# Designing a minibinder for a nuclear transport factor 2 family protein

The target is a nuclear transport factor 2 family protein from Luteibacter.

Target sequence: MKLRNVFLSAAVFLGFAGMAHAATAEADALKTVNDFLQDITRRDKAAMLASAVPHMEILSARKSAEGGLRRLTIEQLVDLIAAQPPGKMVQTLHNPIVHVDNDLAVVWSPYTWTLDGHFSHCASESFNLLKLNGKWVMVSVVDTARDDEKTCSG

Starting binder: EAFEFSDELLRAALRVRRERREAFERGEPPPASFRDLPLSPRELRALIDLFRDFFPEPSAFLAAMHADLYEALR

Predicted complex (target, then binder):
């Protein structure tokens, strides 16, 4: 009698744990990206580097008359962030879409980049992540960039 | 073909930008020019795009910095 009730309770807890675990994979991948964007705001070089594989490529399509395909590394991005003028840099994601299958995650979003609330640029970007040794790590970033605030998608 | 900056070139360009920004904040004449860097026209155009993307600064400083970069193309 009491043993039957204990077994049923254990089965219910296992069911909830399984559901909660599946739901958090997308949240964990998105958190990794949001933490990286916060590390940019804090200008935290070590944290930025720790979020990515060494020499992670950041590939940008440029639509301007002067543009083409531009490649940066995460190390070069760190240098660019360190060179920013004083003020609060913010990259704001607009309704990010997250897909997870096993150890692969993609976080896709339109974004706006501002310094002290002043518009710099906007684009869309894809953060590509792998789960390596139990941790989500960025392995590439691809974006388009726009020079004109009125062409932003949001 | 993707354009890539050498680490040395990028750091030198960022140093020139920083020195000019600091002088601008103090109301002083710009101390350095992008013309002083050994940059090809392709590299200068790539820097214009890069700085547009990464440096959301006051309009007056951006205009002066871009004018110096465009003068360096001549």
């Amino acid at each position: 009698m009491k043993l039957r009730n204990v077994f049923l309770s254990a089965a219910v807890f296992l069911g909830f744990a399984g559901m909660a675990h599946a739901a958090t994979a997308e949240a964990d991948a998105l958190k990794t990206v949001n933490d990286f964007l916060q590390d940019i705001t804090r200008r935290d070089k070590a944290a930025m580097l720790a979020s990515a594989v060494p020499h992670m490529e950041i590939l940008s399509a440029r639509k301007s008359a002067e543009g083409g395909l531009r490649r940066l590394t995460i190390e070069q991005l760190v240098d660019l962030i360190a060179a920013q003028p004083p003020g609060k840099m913010v990259q704001t994601l607009h309704n990010p879409i997250v897909h997870v299958d096993n150890d692969l995650a993609v976080v896709w979003s339109p974004y706006t980049w501002t310094l002290d609330g002043h518009f710099s640029h906007c684009a869309s970007e894809s953060f590509n992540l792998l789960k390596l040794n139990g941790k989500w790590v960025m392995v590439s970033v691809v974006d388009t960039a726009r020079d004109d605030e009125k062409t932003c998608s949001g | 073909e993707a354009f890539e900056f050498s680490d040395e070139l990028l750091r030198a360009a960022l140093r020139v930008r920083r020195e000019r920004r600091e002088a601008f904040e103090r109301g002083e004449p710009p101390p350095a020019s992008f013309r002083d860097l050994p940059l090809s026209p392709r590299e200068l155009r790539a820097l214009i795009d890069l700085f547009r993307d990464f440096f959301p600064e006051p309009s007056a400083f951006l205009a002066a910095m871009h004018a110096d970069l465009y003068e360096a193309l001549r």

All structures and outcomes here are computed, so every statement about binding rests on a prediction of the interface, not a measurement.

## The N-terminal loop and first helix

Step 1 mutates binder Glu4 to Val and Leu14 to Ile. Glu4, in the N-terminal loop, forms a salt bridge with target Arg71, while Leu14, in helix 1, rests on target Asp79, Leu80 and Ala83. The pair is predicted to be deleterious. Val4 still touches Arg71 but cannot pair with its charge, and Ile14 loses Ala83.

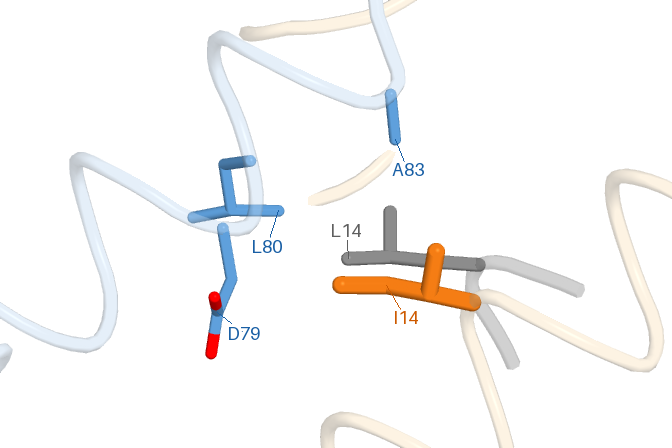
Leu14 to Ile beside Asp79, Leu80 and Ala83, with the old side chain gray, the new one orange and target residues blue. Here and below, any dashes link polar atoms that lie close in one sampled model; the text counts only contacts that most of the models share.

Step 2 returns to the starting design and combines Leu14 to Ile with Ile48 to Val, a helix 2 position with no steady target contact. The predicted effect is neutral, and neither is kept. Ile14 again loses target Ala83, apparently at little cost, which suggests that the lost salt bridge caused the decline in step 1.

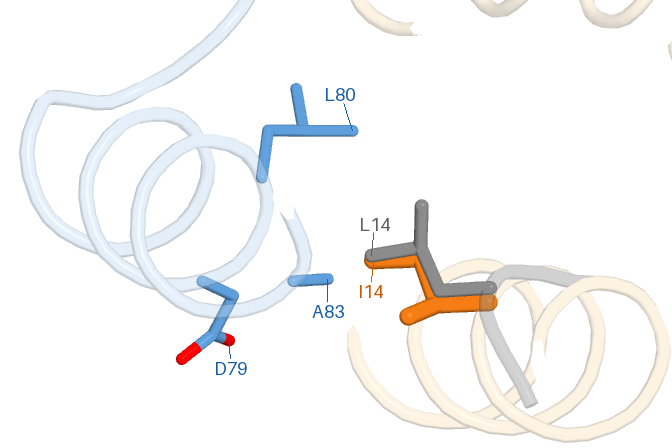
Leu14 to Ile near target Asp79, Leu80 and Ala83.

## Loops and helices along the contact surface

Step 3 changes Phe55 to Thr and Glu57 to Ile in the loop after helix 2. Phe55 lies against target Leu80, Ala83 and Gln84, and binder Glu57 against target Pro85. These mutations are expected to hurt. Thr55 only grazes Gln84 and Ile57 has no steady partner, while binder Phe3 loses its backbone hydrogen bonds to the target. Threonine is probably too small to replace the ring.

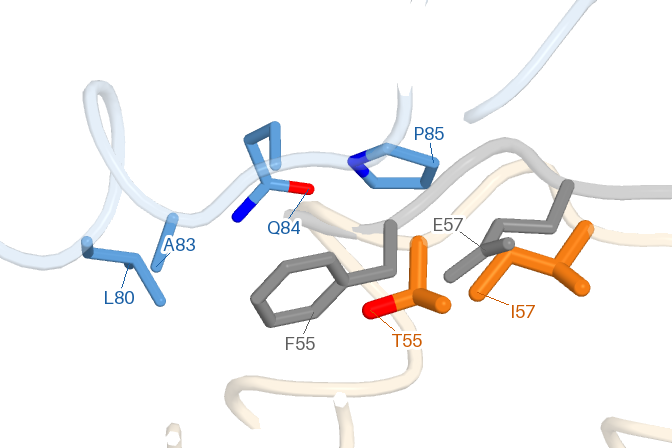
Phe55 to Thr and Glu57 to Ile, with target Leu80, Ala83, Gln84 and Pro85.

In step 4, Glu1 becomes Asp, Phe5 becomes Leu and Arg11 becomes Glu. Glu1 brushes target Leu69, Phe5 contacts Leu72 and has a backbone hydrogen bond with Gln76, and Arg11 pairs with Asp79. The set is predicted to be deleterious. Leu5 keeps the hydrogen bond but loses Leu72, and both new acids lack steady contacts. Charge reversal opposite Asp79 plausibly contributes.

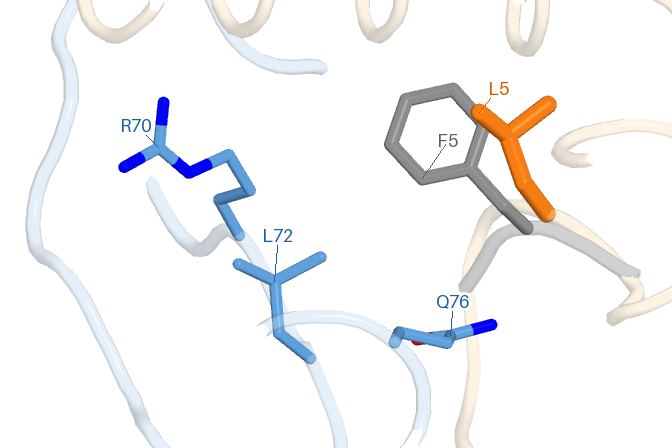
Phe5 to Leu near target Arg70, Leu72 and Gln76.

Step 5 changes Phe5 to Thr, removing the ring beside target Leu72, and Asp49 to Tyr, replacing a helix 2 residue that hydrogen-bonds to target Ser64. This is expected to hurt badly. No reliable binding arrangement emerges, so lost packing and added bulk cannot be told apart as causes.

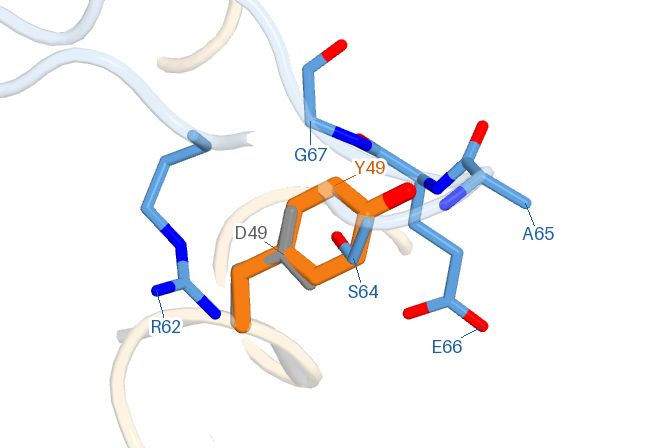
Asp49 to Tyr, overlaid on the earlier pose by target Arg62 and Ser64 to Gly67.

Step 6 introduces three aromatic side chains: Arg11 to Tyr, Ile48 to Trp and Phe55 to Tyr. Arg11 supplies the bridge to target Asp79, Ile48 has no steady partner, and Phe55 covers Leu80, Ala83 and Gln84. The combination is predicted to be strongly deleterious, leaving the binder's placement uncertain. Tyrosine cannot form the salt bridge, and the larger groups may also crowd their surroundings.

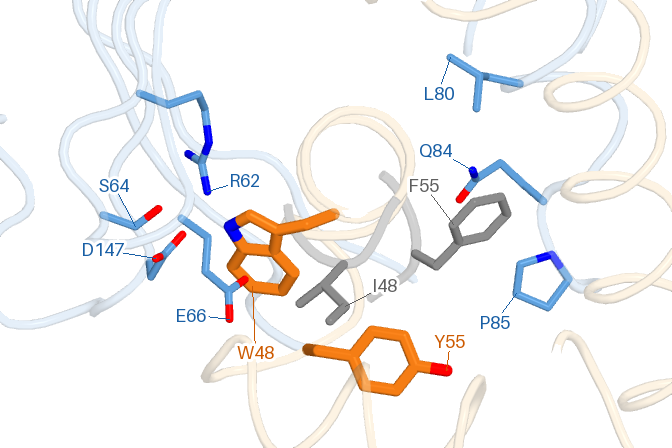
Phe55 to Tyr and Ile48 to Trp, overlaid on the earlier pose near target Arg62, Leu80 and Gln84.

Step 7 mutates Asp49 to Ser and Asp53 to Pro in helix 2. Asp49 bonds to target Ser64, while Asp53 bridges Arg62 and Arg70 and makes backbone hydrogen bonds with Ser120 and His121. The pair is expected to hurt severely. Ser49 preserves its bond, but Pro53 has no steady contact and the binder shifts, drawing its Phe54 off target Leu72 and Leu77. Proline removes the charge and probably distorts the helix.

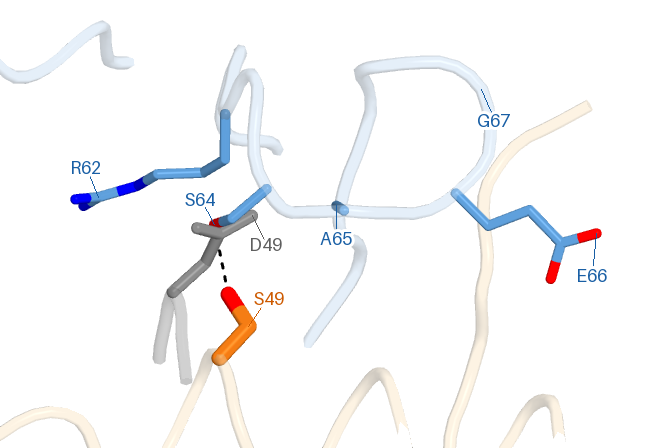
Asp49 to Ser beside target Arg62 and Ser64 to Gly67.

Step 8 changes Ser6 to Glu, Arg21 to Leu and Arg45 to Lys, residues that only skim target Gln76, Pro85 and Glu66, respectively. The result is predicted to be neutral, and the starting design stays. Glu6 still skims Gln76 and the other two lose contact, suggesting that these marginal interactions matter little.

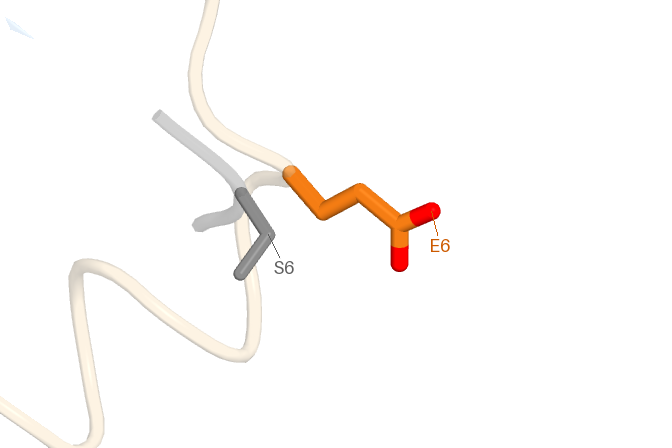
Ser6 to Glu, with no target residue close enough to show.

In step 9, Leu10 becomes Asp, Arg21 becomes Glu and Asp53 becomes Glu. Leu10 leans on target Gln76, Arg21 grazes Pro85, and Asp53 holds Arg62 and Arg70. The prediction is strongly deleterious, with no dependable complex. Glu53 keeps its charge, so its extra length, the new acids in helix 1, or both may be responsible.

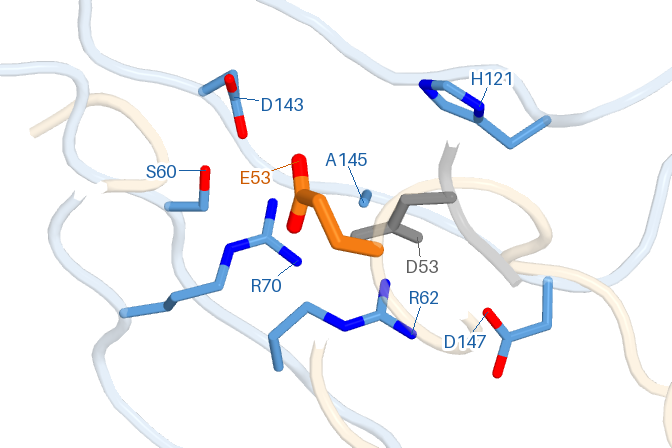
Asp53 to Glu, overlaid on the earlier pose near target Arg62, Arg70 and Asp147.

## The periphery

Step 10 makes three loop mutations: Glu1 to Met, Pro38 to Asp and Ser59 to Asp. Only Glu1 reaches the target, lightly touching Leu69. Together they are predicted to be beneficial, and this becomes the best design so far. Met1 brushes target Glu66, and neither aspartate makes steady contact. Elsewhere, binder Phe3 loses its backbone bonds to target Leu69 and Arg71, and binder Glu4 now lies near the like-charged target Glu57. The contacts do not explain the gain.

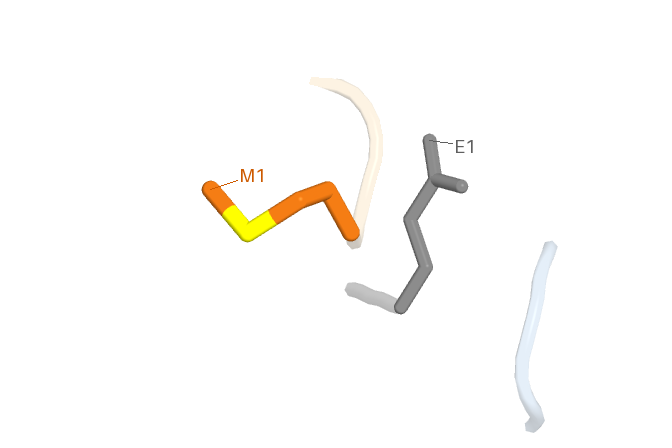
Glu1 to Met, with no target residue close enough to show.

Step 11 takes that design and changes Met1 back to Glu, Arg18 to Glu and Ser33 to Gly. Met1 skims target Glu66, and the others have no steady partners. The trio is expected to hurt. Glu1 returns to target Leu69 and binder Phe3 regains its backbone bonds, so those bonds evidently do not ensure a better prediction. The cause remains unclear.

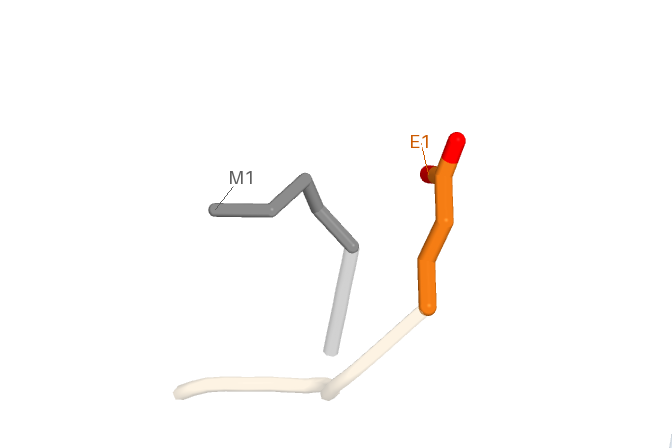
Met1 to Glu, with no target residue close enough to show.

## The helices and their neighboring loop

Step 12 mutates Asp53 to Asn and Phe54 to Leu. Asp53 bridges target Arg62 and Arg70, while Phe54 nestles against Arg70, Leu72, Leu77 and Leu80. Although chemically conservative, the pair is predicted to be highly deleterious, and the binder finds no reliable position. Asparagine lacks the charge and leucine offers less hydrophobic surface, so either could be the cause.

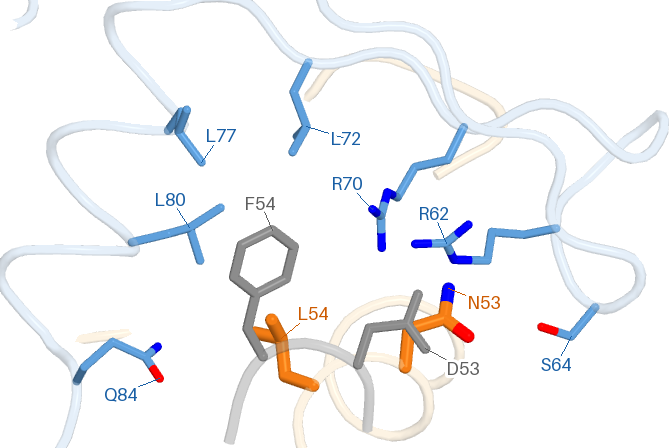
Asp53 to Asn and Phe54 to Leu, overlaid on the earlier pose by target Arg62, Arg70, Leu72, Leu77 and Leu80.

Step 13 changes Leu10 to Asn and Arg17 to Gln in helix 1. Leu10 now contacts target Gln76 and Leu80, whereas Arg17 grazes Ala83. These mutations are expected to hurt greatly. The binder shifts, and Asn10 keeps Gln76 but loses Leu80, while Gln17 still grazes Ala83. Taken with step 9, this suggests that position 10 needs a nonpolar side chain.

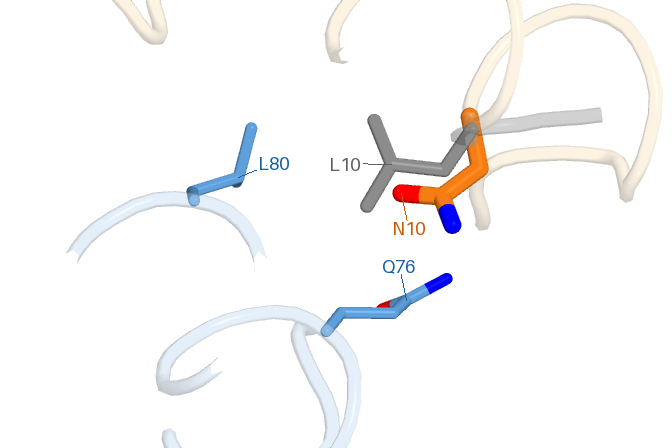
Leu10 to Asn beside target Gln76 and Leu80.

Step 14 mutates Glu4 to Val and binder Leu62 to Asn. Glu4 now lies against target Arg71 without a salt bridge, close to target Glu57. Leu62, in helix 3, has no steady contact. The pair is expected to help, and it becomes the best design so far. Val4 keeps the Arg71 contact without the like-charge clash, and Asn62 has no steady partner. Context may explain the contrast with step 1, since valine then removed a salt bridge and here removes a likely repulsion. A contribution from Asn62 cannot be excluded.

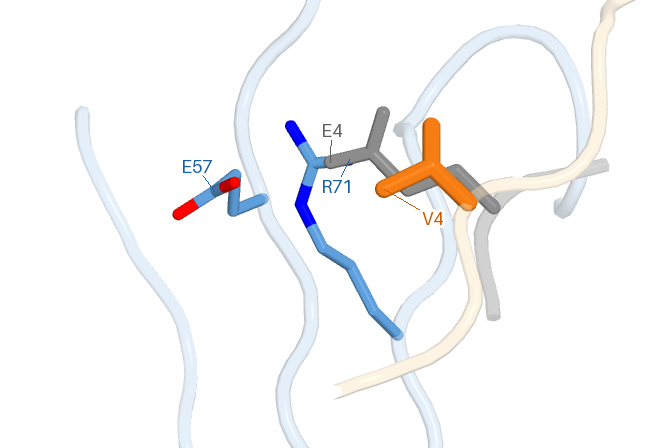
Glu4 to Val beside target Glu57 and Arg71.

In step 15, Ala2 becomes Val, Leu14 becomes Ile and Phe54 becomes Ala. They contact, respectively, target Leu69, Asp79, and the cluster of Leu72, Leu77 and Leu80. The set is predicted to be severely deleterious, and no convincing complex forms. Since Ile14 was tolerated in step 2, losing the Phe54 ring is the leading suspect, though Val2 is untested alone.

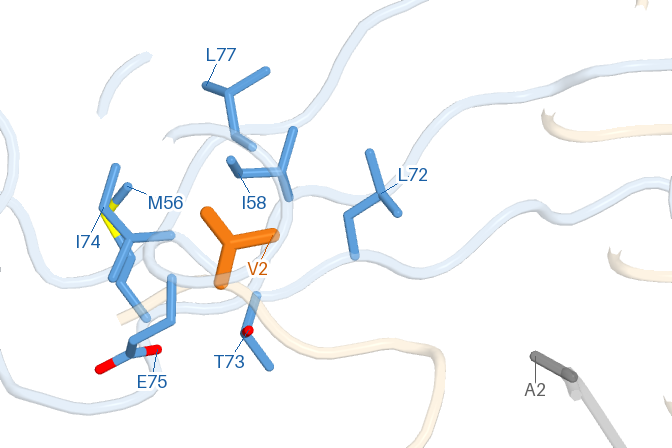
Ala2 to Val, overlaid on the earlier pose near target Met56, Ile58 and Leu72 to Glu75.

Step 16 changes Phe5 to His, Arg11 to Lys and Leu14 to Phe. Phe5 has a backbone bond with target Gln76, Arg11 pairs with Asp79, and Leu14 rests on Asp79. A strongly deleterious effect is predicted. His5 keeps its bond and Phe14 adds Leu80 and Ala83, but Lys11 scarcely reaches Asp79 and binder Leu10 loses target Leu80. Lysine may be too short for the bridge, and the new ring may displace Leu10.

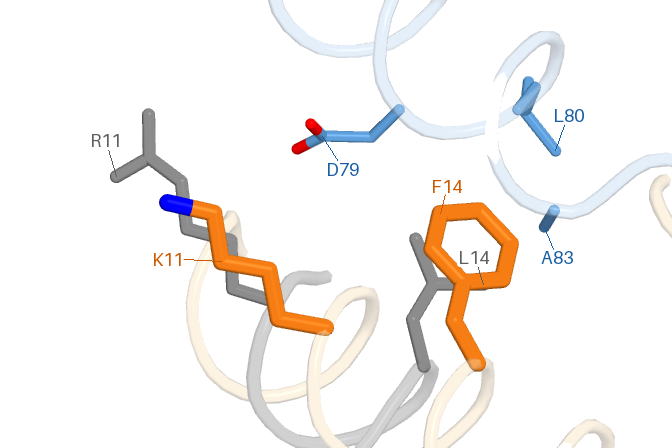
Leu14 to Phe and Arg11 to Lys near target Asp79, Leu80 and Ala83.

Step 17 mutates Leu50 to Tyr and Asp53 to Trp. Leu50 fits against target Arg70, Leu72 and Leu80, near the salt bridges of Asp53. This pair is expected to hurt badly, and the binding mode becomes uncertain. Two large rings probably crowd the site while removing its complementary charge.

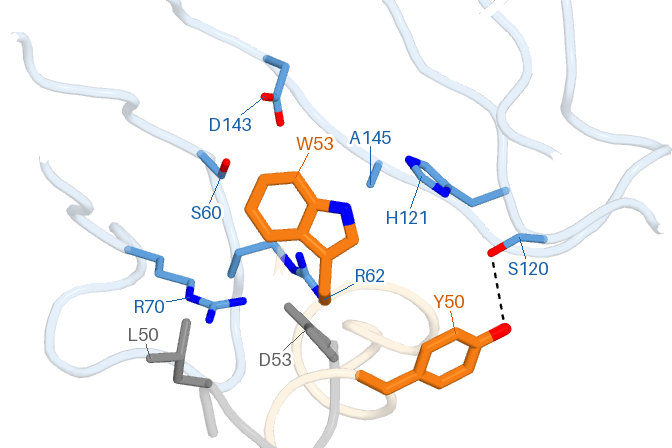
Leu50 to Tyr and Asp53 to Trp near target Arg62, Arg70, Ser120 and His121.

Step 18 changes Phe3 to Tyr and Asp7 to Pro. Phe3 lightly touches target Glu66 and Arg71, and Asp7, in helix 1, hydrogen-bonds to Gln76. The pair is predicted to be deleterious. Tyr3 settles on Arg71, Leu72 and Thr73, but Pro7 touches Gln76 without bonding, and binder Ala2 and Val4 lose their contacts. The new packing apparently fails to offset these losses.

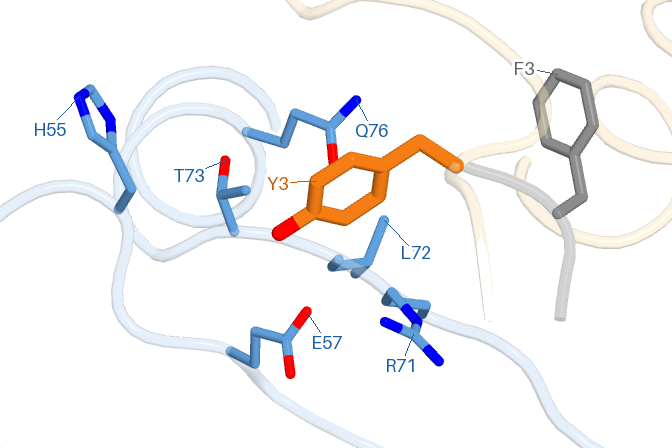
Phe3 to Tyr near target Arg71, Leu72 and Thr73, with the old binder overlaid on the new pose.

Step 19 combines Asp53 to Ile with Phe54 to Leu, replacing the partners of target Arg62 and Arg70 and of the leucine cluster. It is expected to hurt severely, with no trustworthy placement of the binder. As in step 12, the likely reason is loss of the charge, the ring or both.

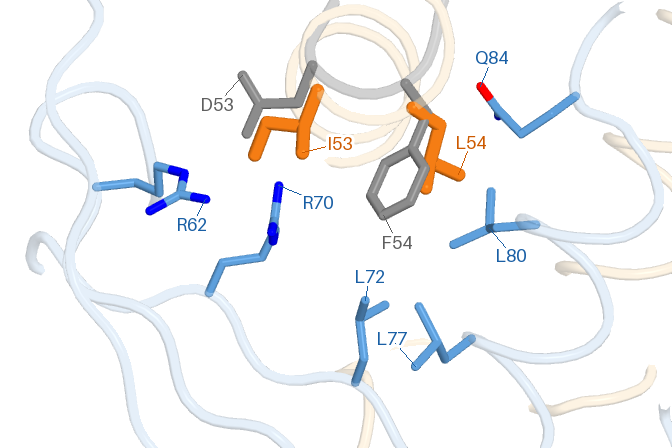
Asp53 to Ile and Phe54 to Leu, overlaid on the earlier pose by target Arg62, Arg70, Leu72, Leu77 and Leu80.

## The complete interface

The best design overall comes from step 14 and carries Met1, Val4, Asp38, Asp59 and Asn62. It has a confidently modelled interface and is predicted to bind far better than the start.

Final binder: MAFVFSDELLRAALRVRRERREAFERGEPPPASFRDLDLSPRELRALIDLFRDFFPEPDAFNAAMHADLYEALR

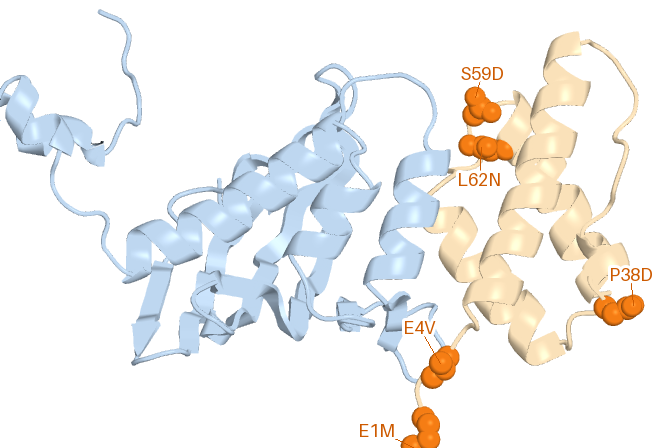
The final complex, with the target pale blue, the binder pale orange and side chains that differ from the start as orange spheres.

The predictions favor a helix 2 that presents Leu50 and Phe54 to the target's Leu72, Leu77 and Leu80, with a short acid, Asp53, between target Arg62 and Arg70. Every variant altering binder position 53 or 54 fares far worse, although each carries more than one mutation. Around this core, the modelled binder uses a small polar residue at 49 for target Ser64, Arg42 for Glu66 and Phe55 for Ala83.

In helix 1, the predictions favor a hydrogen-bonding Asp7 for target Gln76, a nonpolar Leu10 for Leu80, a long basic Arg11 for Asp79 and an aliphatic residue at 14. In the N-terminal loop they favor keeping Phe5, and they suit valine at 4 once the salt bridge there is gone. They argue against proline at helical contacts, polar groups at 10, a smaller side chain at 54 and added bulk at the core.